A minibinder against the enamine deaminase RidA

The target is the enamine deaminase RidA from an unclassified Pseudonocardia.

Target sequence: MTVDVSAHLGEHPLLSWATLAGGTMYAALVPIAEDGRTESGSMTDQATLVLDNLVRAAGGEIENIAQVICSLTDVCEVREFDKVWSATTGSHRPNRAVIGTSRLAVEGIRIELVAYAHIG

Starting minibinder: SELEELKKMKQEIKEARFMNKRMMVRFAVKNDDDEDKKEVKKIIKLFKKIKKILKKMLRAVKKAIKEAEKN

Backbone model:
């Protein structure tokens, strides 16, 4: 049984931003605010918002995040992303992959995350 | 009921943990300036102390809910 846990991330007519199944949370995260506004600024601004969304989806417990796949439109910006990442994760070190892509589906975004957490 | 009050408390603690983390991260990102390094570190330590307190409170409430559900 899959439960939609994404109400705090906003509604989308075709998908759930996060679901919970068998104690595992599955999340797709974009730098979009709760009111639907897209953060289209710098990597720092977008990383701040998308990681804020990640922490909210994880119930405020970043330590529950097992894996994050980070898709960047410009991989040269990974060091800028890492500043916000390190502030967010602290001493927690989830499995992480960073990949480059030519474009992401939401116009103006530089980053999208896929995250998996164990939520007990 | 006692169980309903405990579940309310659990949710309030979860929200406080989120807000504490949000404030810490945004503070750290905004204050990535070498001149403020010592004072910035002190404030981040305060956020981390609050994190530990909230984690202990959450554990205690979860345990109390488990005990209440046994009866």
């Amino acid at each position: 049984m899959t439960v939609d846990v994404s109400a705090h991330l906003g509604e989308h007519p075709l998908l759930s931003w996060a679901t919970l199944a068998g104690g595992t949370m599955y999340a797709a995260l974009v730098p979009i605010a709760e009111d639907g506004r897209t953060e289209s600024g710098s990597m720092t601004d977008q990383a701040t918002l998308v990681l804020d969304n990640l922490v909210r989806a994880a119930g405020g417990e970043i330590e529950n995040i097992a894996q994050v796949i980070c898709s960047l439109t410009d991989v040269c910006e990974v060091r800028e992303f890492d500043k916000v990442w390190s502030a967010t994760t602290g001493s927690h070190r989830p499995n992480r992959a960073v990949i480059g892509t030519s474009r992401l589906a939401v116009e103006g975004i530089r980053i999208e995350l896929v995250a998996y957490a164990h939520i007990g | 009921s006692e169980l309903e009050e405990l579940k309310k408390m659990k949710q309030e603690i979860k929200e406080a943990r989120f807000m504490n983390k949000r404030m810490m991260v945004r503070f750290a990102v905004k204050n990535d300036d070498d001149e403020d390094k010592k004072e910035v570190k002190k404030i981040i330590k305060l956020f981390k102390k609050i994190k530990k307190i909230l984690k202990k409170m959450l554990r205690a409430v979860k345990k109390a809910i488990k005990e209440a559900e046994k009866n």

All structures and outcomes here are computed rather than measured, with the effect of each replacement inferred from a predicted complex.

The first candidate, R22E/M24I, is predicted to bind more weakly than the starting design, which remains the incumbent. In the binder's first helix, R22 forms a salt bridge with target D52, while M24 only grazes target A87. The candidate has no reliable docking position. Putting a carboxylate opposite D52 is the likelier cause, although the replacements are not separated.

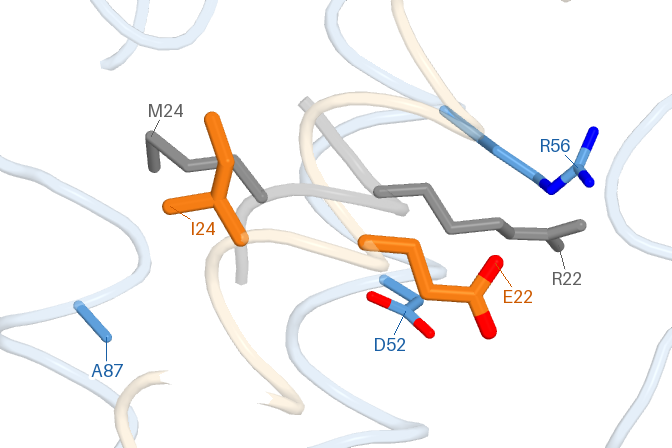
R22E/M24I near target D52, R56 and A87, with old side chains in gray, new ones in orange and target residues in blue. Only one of the repeated predictions is pictured each time, with dashes for its possible hydrogen bonds; some don't hold up in repeat predictions, and the text doesn't count them.

V25S also brings a predicted loss. Binder V25 rests against A87 and T88 on a target helix, and with serine there the model cannot settle on a complex. A smaller, polar side chain probably covers these methyl-bearing residues poorly.

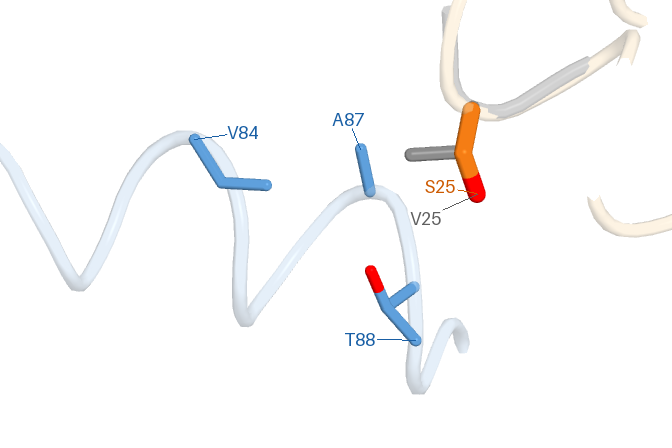
V25S, overlaid on the incumbent's pose, beside target V84, A87 and T88.

With K14R/M24Y/A28E, predicted binding is reduced. All three original residues lie at the fringe of the interface, K14 near target G59, and M24 and A28 near target A87. Such light contacts do not explain why the candidate's placement becomes uncertain.

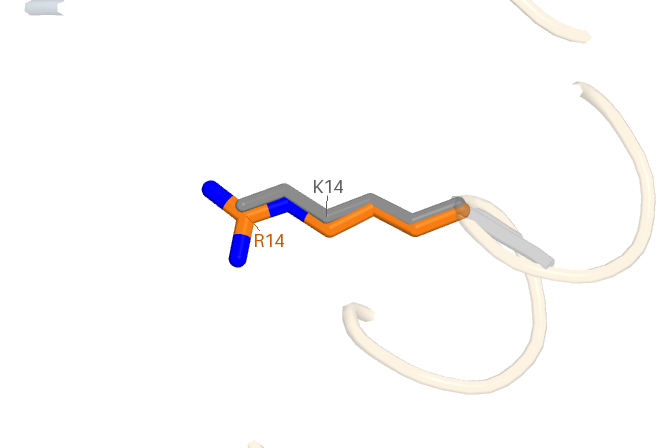
K14R, overlaid on the incumbent's pose, with no target residue near enough to draw.

R22N is less likely to bind, by the model, and yields no dependable complex. Asparagine is neutral and much shorter than arginine, so it cannot reproduce the salt bridge to target D52. Arginine's reach and charge apparently outweigh the cost of lying near the positive R56 of the target.

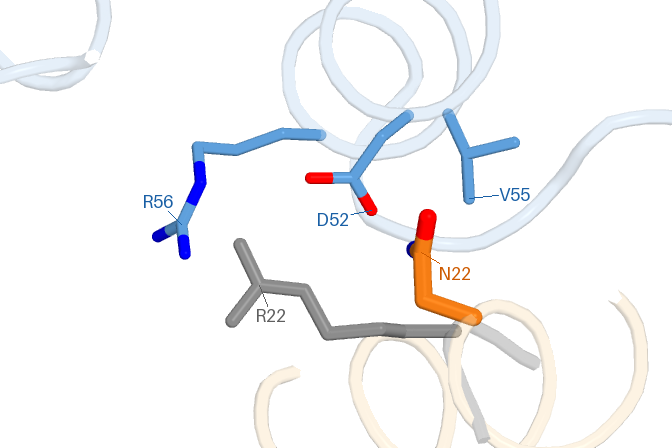
R22N, superposed on the incumbent's pose, with target D52, V55 and R56.

F18Q/V29L/D32E gives a predicted loss, again without a well-defined complex. In the incumbent, F18 lies across target D52, V55 and R56, V29 meets target V84, and the loop residue D32 pairs with target K83. Removing the ring, enlarging the valine or lengthening the acid could each disturb the fit.

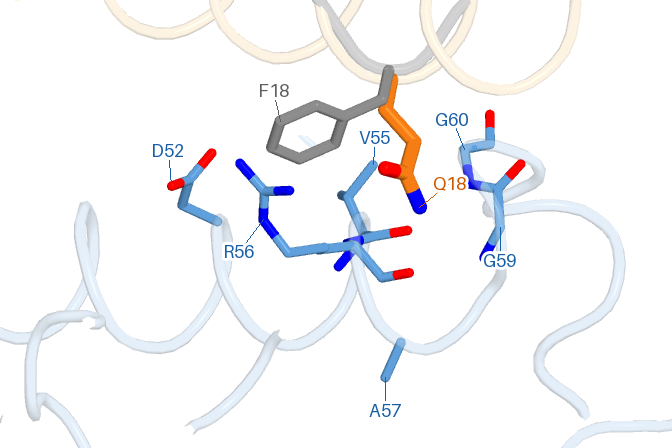
F18Q, overlaid on the incumbent's pose, near target D52, V55, R56, A57, G59 and G60.

F18D/K21E is predicted to bind more weakly, and the model cannot place it with confidence. Besides removing the ring of F18, it reverses the charge of K21, which lies against target V55 and T88 and hydrogen-bonds to the T88 backbone. Glutamate cannot donate such a bond, and two new acids may be unwelcome on a surface that includes target D52 and E61.

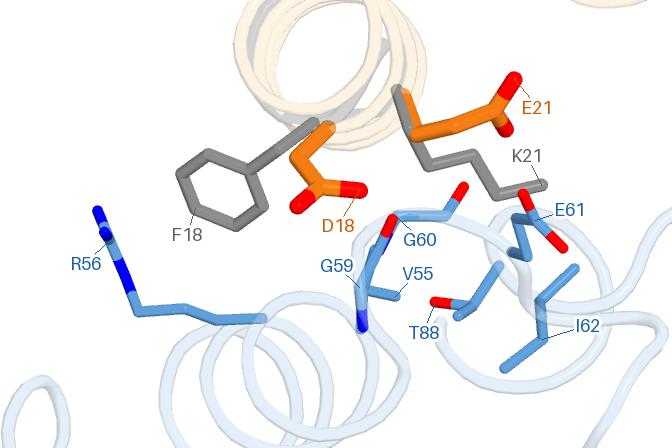
F18D/K21E, superposed on the incumbent's pose, with target V55, R56, G59 to I62 and T88.

K21H/A28K is predicted to bind more tightly and becomes the incumbent. Binder H21 keeps the lysine's contacts with target V55 and T88, including the backbone hydrogen bond, while K28 lies against target A87, which alanine hardly reached. The gain may come from a more rigid hydrogen-bond donor at 21, fuller coverage at 28, or both.

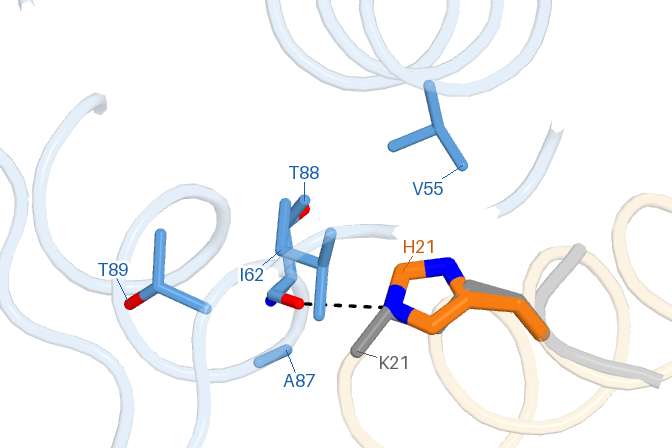
K21H among target V55, I62, A87, T88 and T89.

R17N/K28Q/D32E leaves predicted binding essentially unchanged and is not kept. Binder position 17 trades its salt bridge with target E61 for a hydrogen bond to the backbone of target G60. Q28 still meets target A87, and E32 still pairs with target K83. Meanwhile the binder's second helix engages target E61 through L58 and K62, and target E63 through K55, perhaps making up for the lost bridge.

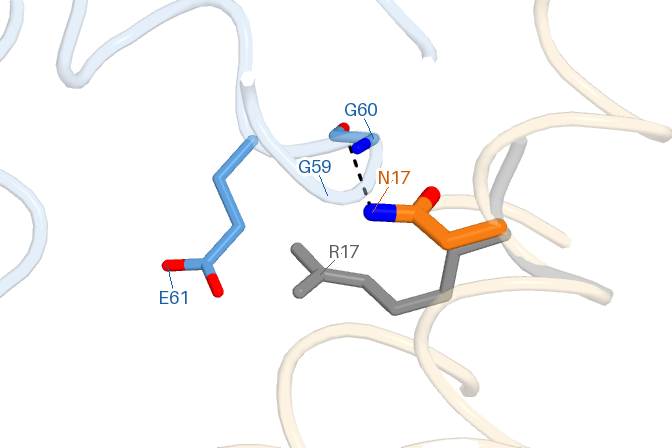
R17N beside the target loop of G59, G60 and E61.

R26F reduces predicted binding. Binder R26 forms a salt bridge with target D52, whereas phenylalanine finds no lasting contact. Binder R22 also loses its packing on D52, and E15 its bridge to target R56. A new bridge from K62 to target E61 does not compensate, which suggests that the D52 region needs a charged partner at 26.

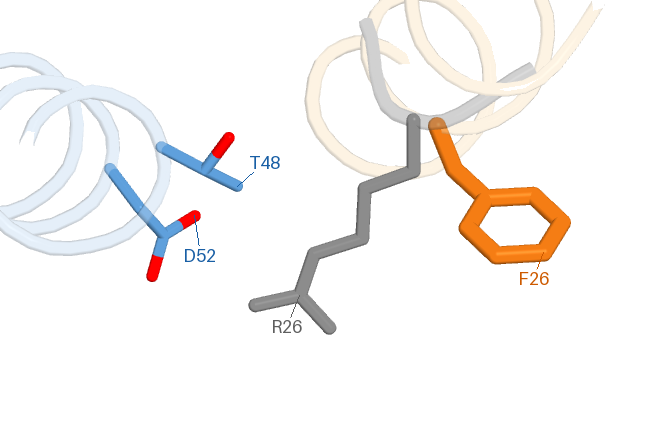
R26F with target T48 and D52.

R22E, now alone, produces a large predicted loss and no reliable complex. In this incumbent R22 lies against target D52 without a consistent salt bridge, yet the position remains sensitive. Glutamate might have suited the nearby target R56, but repulsion from D52 and the loss of arginine's packing appear to dominate.

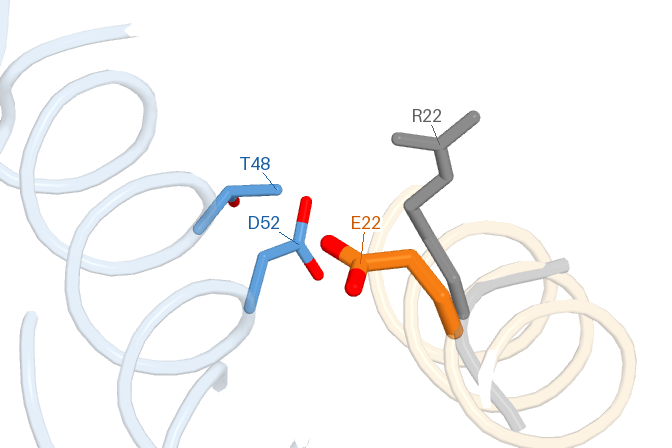
R22E, overlaid on the incumbent's pose, near target T48 and D52.

K14R/M23G is much less likely to bind, by the model, and its docking position is uncertain. Binder K14 only brushes target G59 and G60, and M23 makes no sustained contact, so the interface offers little explanation. Glycine in the middle of a helix can destabilize it, and this helix carries most of the binding residues.

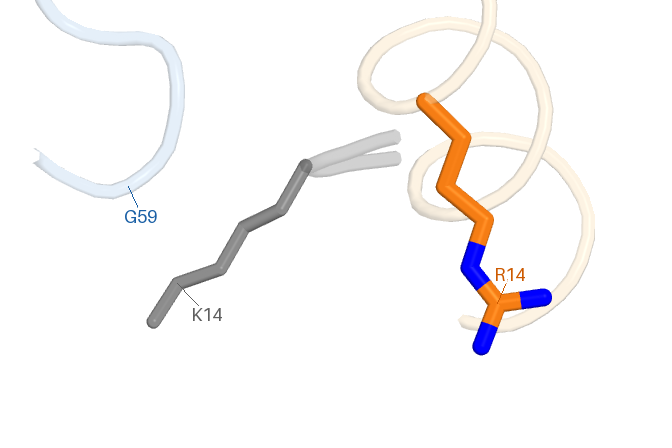
K14R, superposed on the incumbent's pose, near target G59.

F18V/R22P/R26L is predicted to bind far more weakly, with no convincing complex. All three original residues contact target D52, and the replacements shrink the aromatic side chain and remove both positive charges. Proline is also likely to distort the binder's first helix, so the loss has several plausible sources.

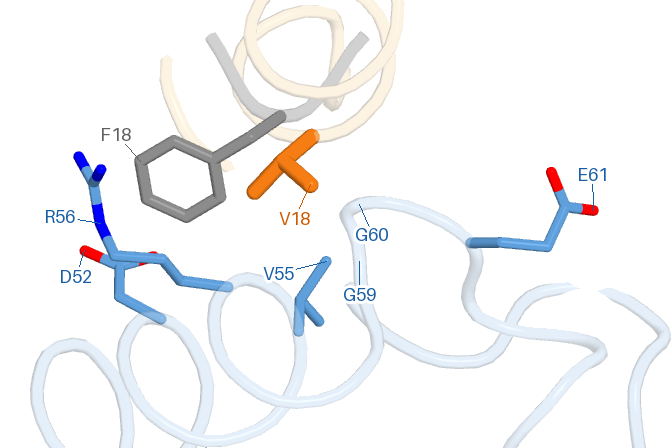
F18V, overlaid on the incumbent's pose, with target D52, V55, R56 and G59 to E61.

F18D on its own makes little difference to predicted binding, and the incumbent stays. Aspartate gives up the ring's packing on target D52 and V55 but forms a salt bridge with target R56. Around it, binder E15 loses its own bridge to R56, R17 shifts from target E61 toward G59 and G60, and H21 loses its hydrogen bond while reaching target I62. The ring is therefore dispensable here, which casts suspicion on K21E in the earlier F18D/K21E candidate, although that had a different parent.

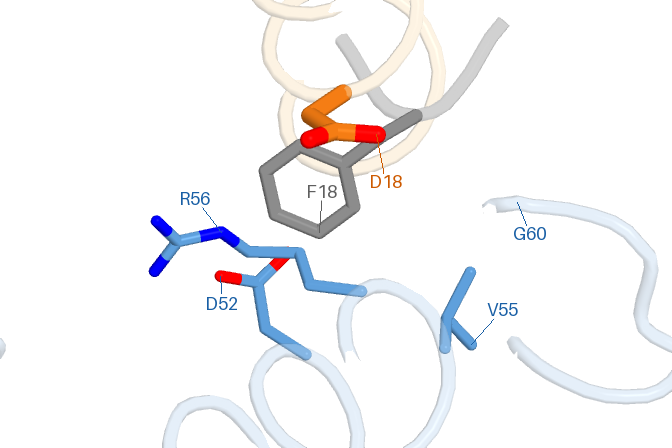
F18D beside target D52, V55, R56 and G60.

With K14R alone, predicted binding is about the same, and lysine is retained. Arginine skims target G59 and I119 much as lysine skimmed G59 and G60. This tolerance points to the glycine as the probable source of the large loss in K14R/M23G.

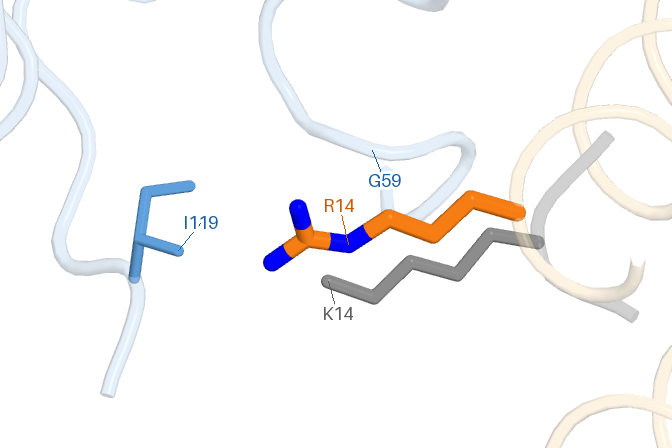
K14R near target G59 and I119.

R17M brings a predicted gain and is carried forward. Arginine lay against target E61 and formed a salt bridge with it. Methionine gives up the bridge but packs on both G60 and E61, and binder K14 now settles against target G59. Glycines leave their backbone exposed, and a flexible nonpolar side chain may cover this loop more profitably than an ion pair that must compete with water.

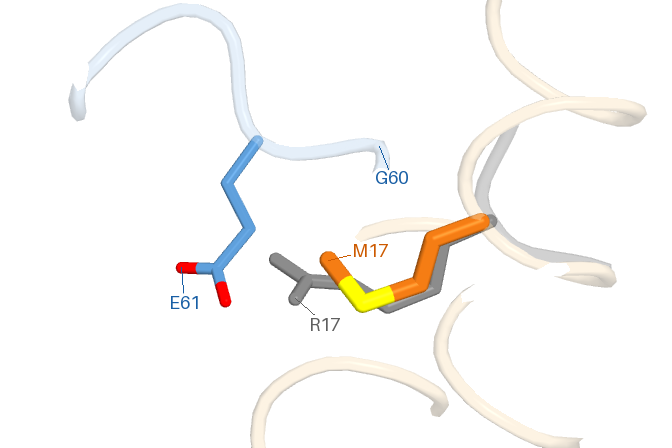
R17M against target G60 and E61.

K14R, tried on the new incumbent, again leaves predicted binding unchanged and is set aside. Either side chain now lies against target G59, so this contact seems not to distinguish between the two long, basic residues.

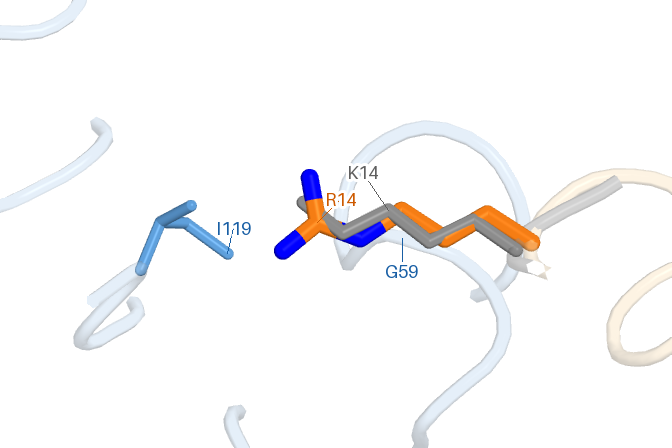
K14R in the M17 background, with target G59 and I119.

K14F/R22Q gives a large predicted loss, even though both new side chains touch the target. F14 lies against target R56 and G59, and Q22 packs on target D52 and hydrogen-bonds to it. However, binder M17 loses contact with target G60, and F18 with target V55. The ring may lever the helix away, or neutral glutamine may be a poor substitute for arginine, as asparagine was.

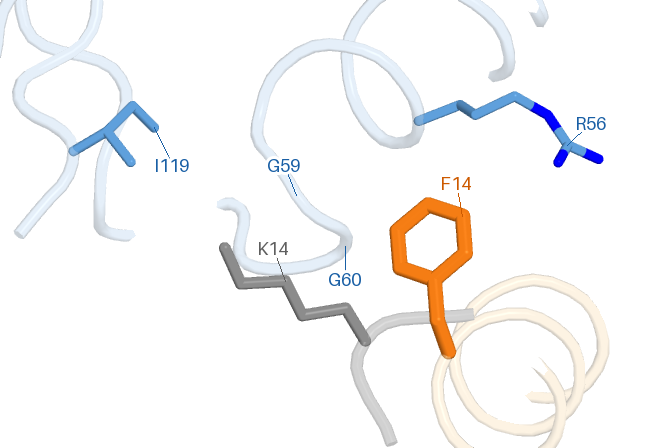
K14F with target R56, G59, G60 and I119.

K14R/D34S/R59E improves predicted binding and takes over as the incumbent. Binder R14 still covers target G59 and now hydrogen-bonds to the backbone of G120, the last residue of the target chain. Binder H21 reaches target I62, and K55 bridges to target E61. Neither position 34, in the binder's loop, nor 59, in its second helix, has a lasting target contact before or after. Since K14R alone was neutral, these two may act indirectly, perhaps by adjusting how the helices sit, but their contributions are not separated.

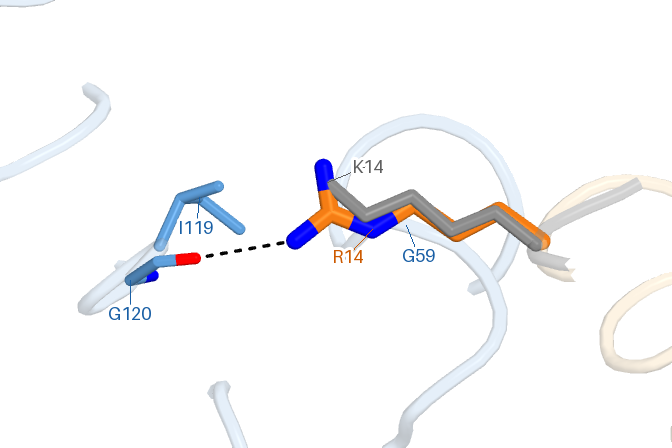
K14R beside target G59, I119 and G120.

K55R/L58V/K62L, all in the binder's second helix, is predicted to bind more weakly and is not adopted. R55 bridges to target E61 and E63, and binder K51 also reaches E61, but the packing of K55 on E61 is gone. V58 loses the leucine's faint touch on E61, and L62 cannot make the lysine's hydrogen bond to the backbone of target G120. The added salt bridges apparently do not repay these losses.

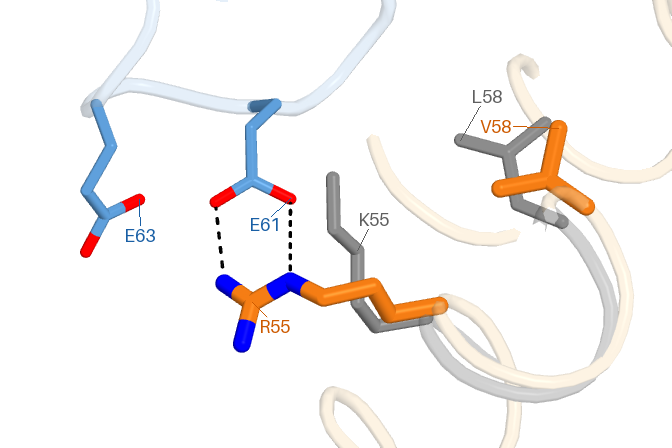
K55R/L58V near target E61 and E63.

The best design overall thus carries K14R/M17 in its first helix together with the other retained changes, making the full set K14R/R17M/K21H/A28K/D34S/R59E. It has a confidently modelled interface and is predicted to bind far more tightly than the starting design.

Best design: SELEELKKMKQEIREAMFMNHRMMVRFKVKNDDSEDKKEVKKIIKLFKKIKKILKKMLEAVKKAIKEAEKN

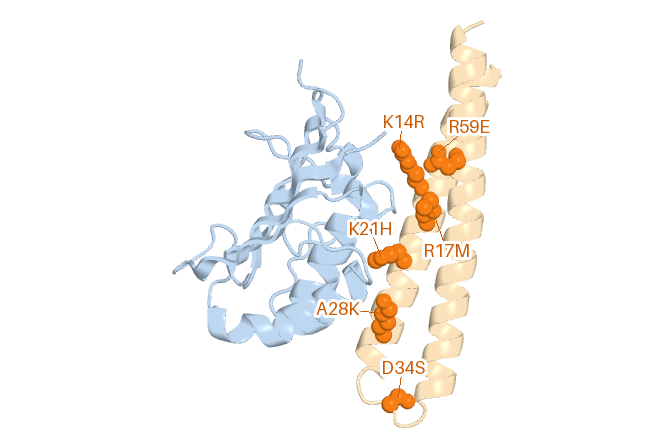
The whole complex, with the target in pale blue, the binder in pale orange and side chains that differ from the start as orange spheres.

The predictions favor a binder whose first helix presents arginines at 22 and 26 to target D52, a nonpolar residue such as valine at 25 to target A87 and T88, and methionine at 17 to the target's G60 and E61. Histidine at 21, lying on target V55 and I62 and donating a hydrogen bond to the T88 backbone, is favored together with a long side chain at 28 over target A87. Position 18 accepts either phenylalanine for packing or aspartate for pairing with target R56, and position 14 accepts lysine or arginine. On the second helix, the preferred design keeps lysines at 51, 55 and 62, facing target E63, E61 and G120 respectively.

The predictions disfavor acidic or shorter neutral residues at 22, an aromatic ring at 26 and serine at 25. Glutamate at 21 and glycine or proline within the first helix also appear best avoided, though each was tried only in combination. An extra salt bridge offers no assurance of a predicted gain on this target, particularly when it comes at the expense of close packing.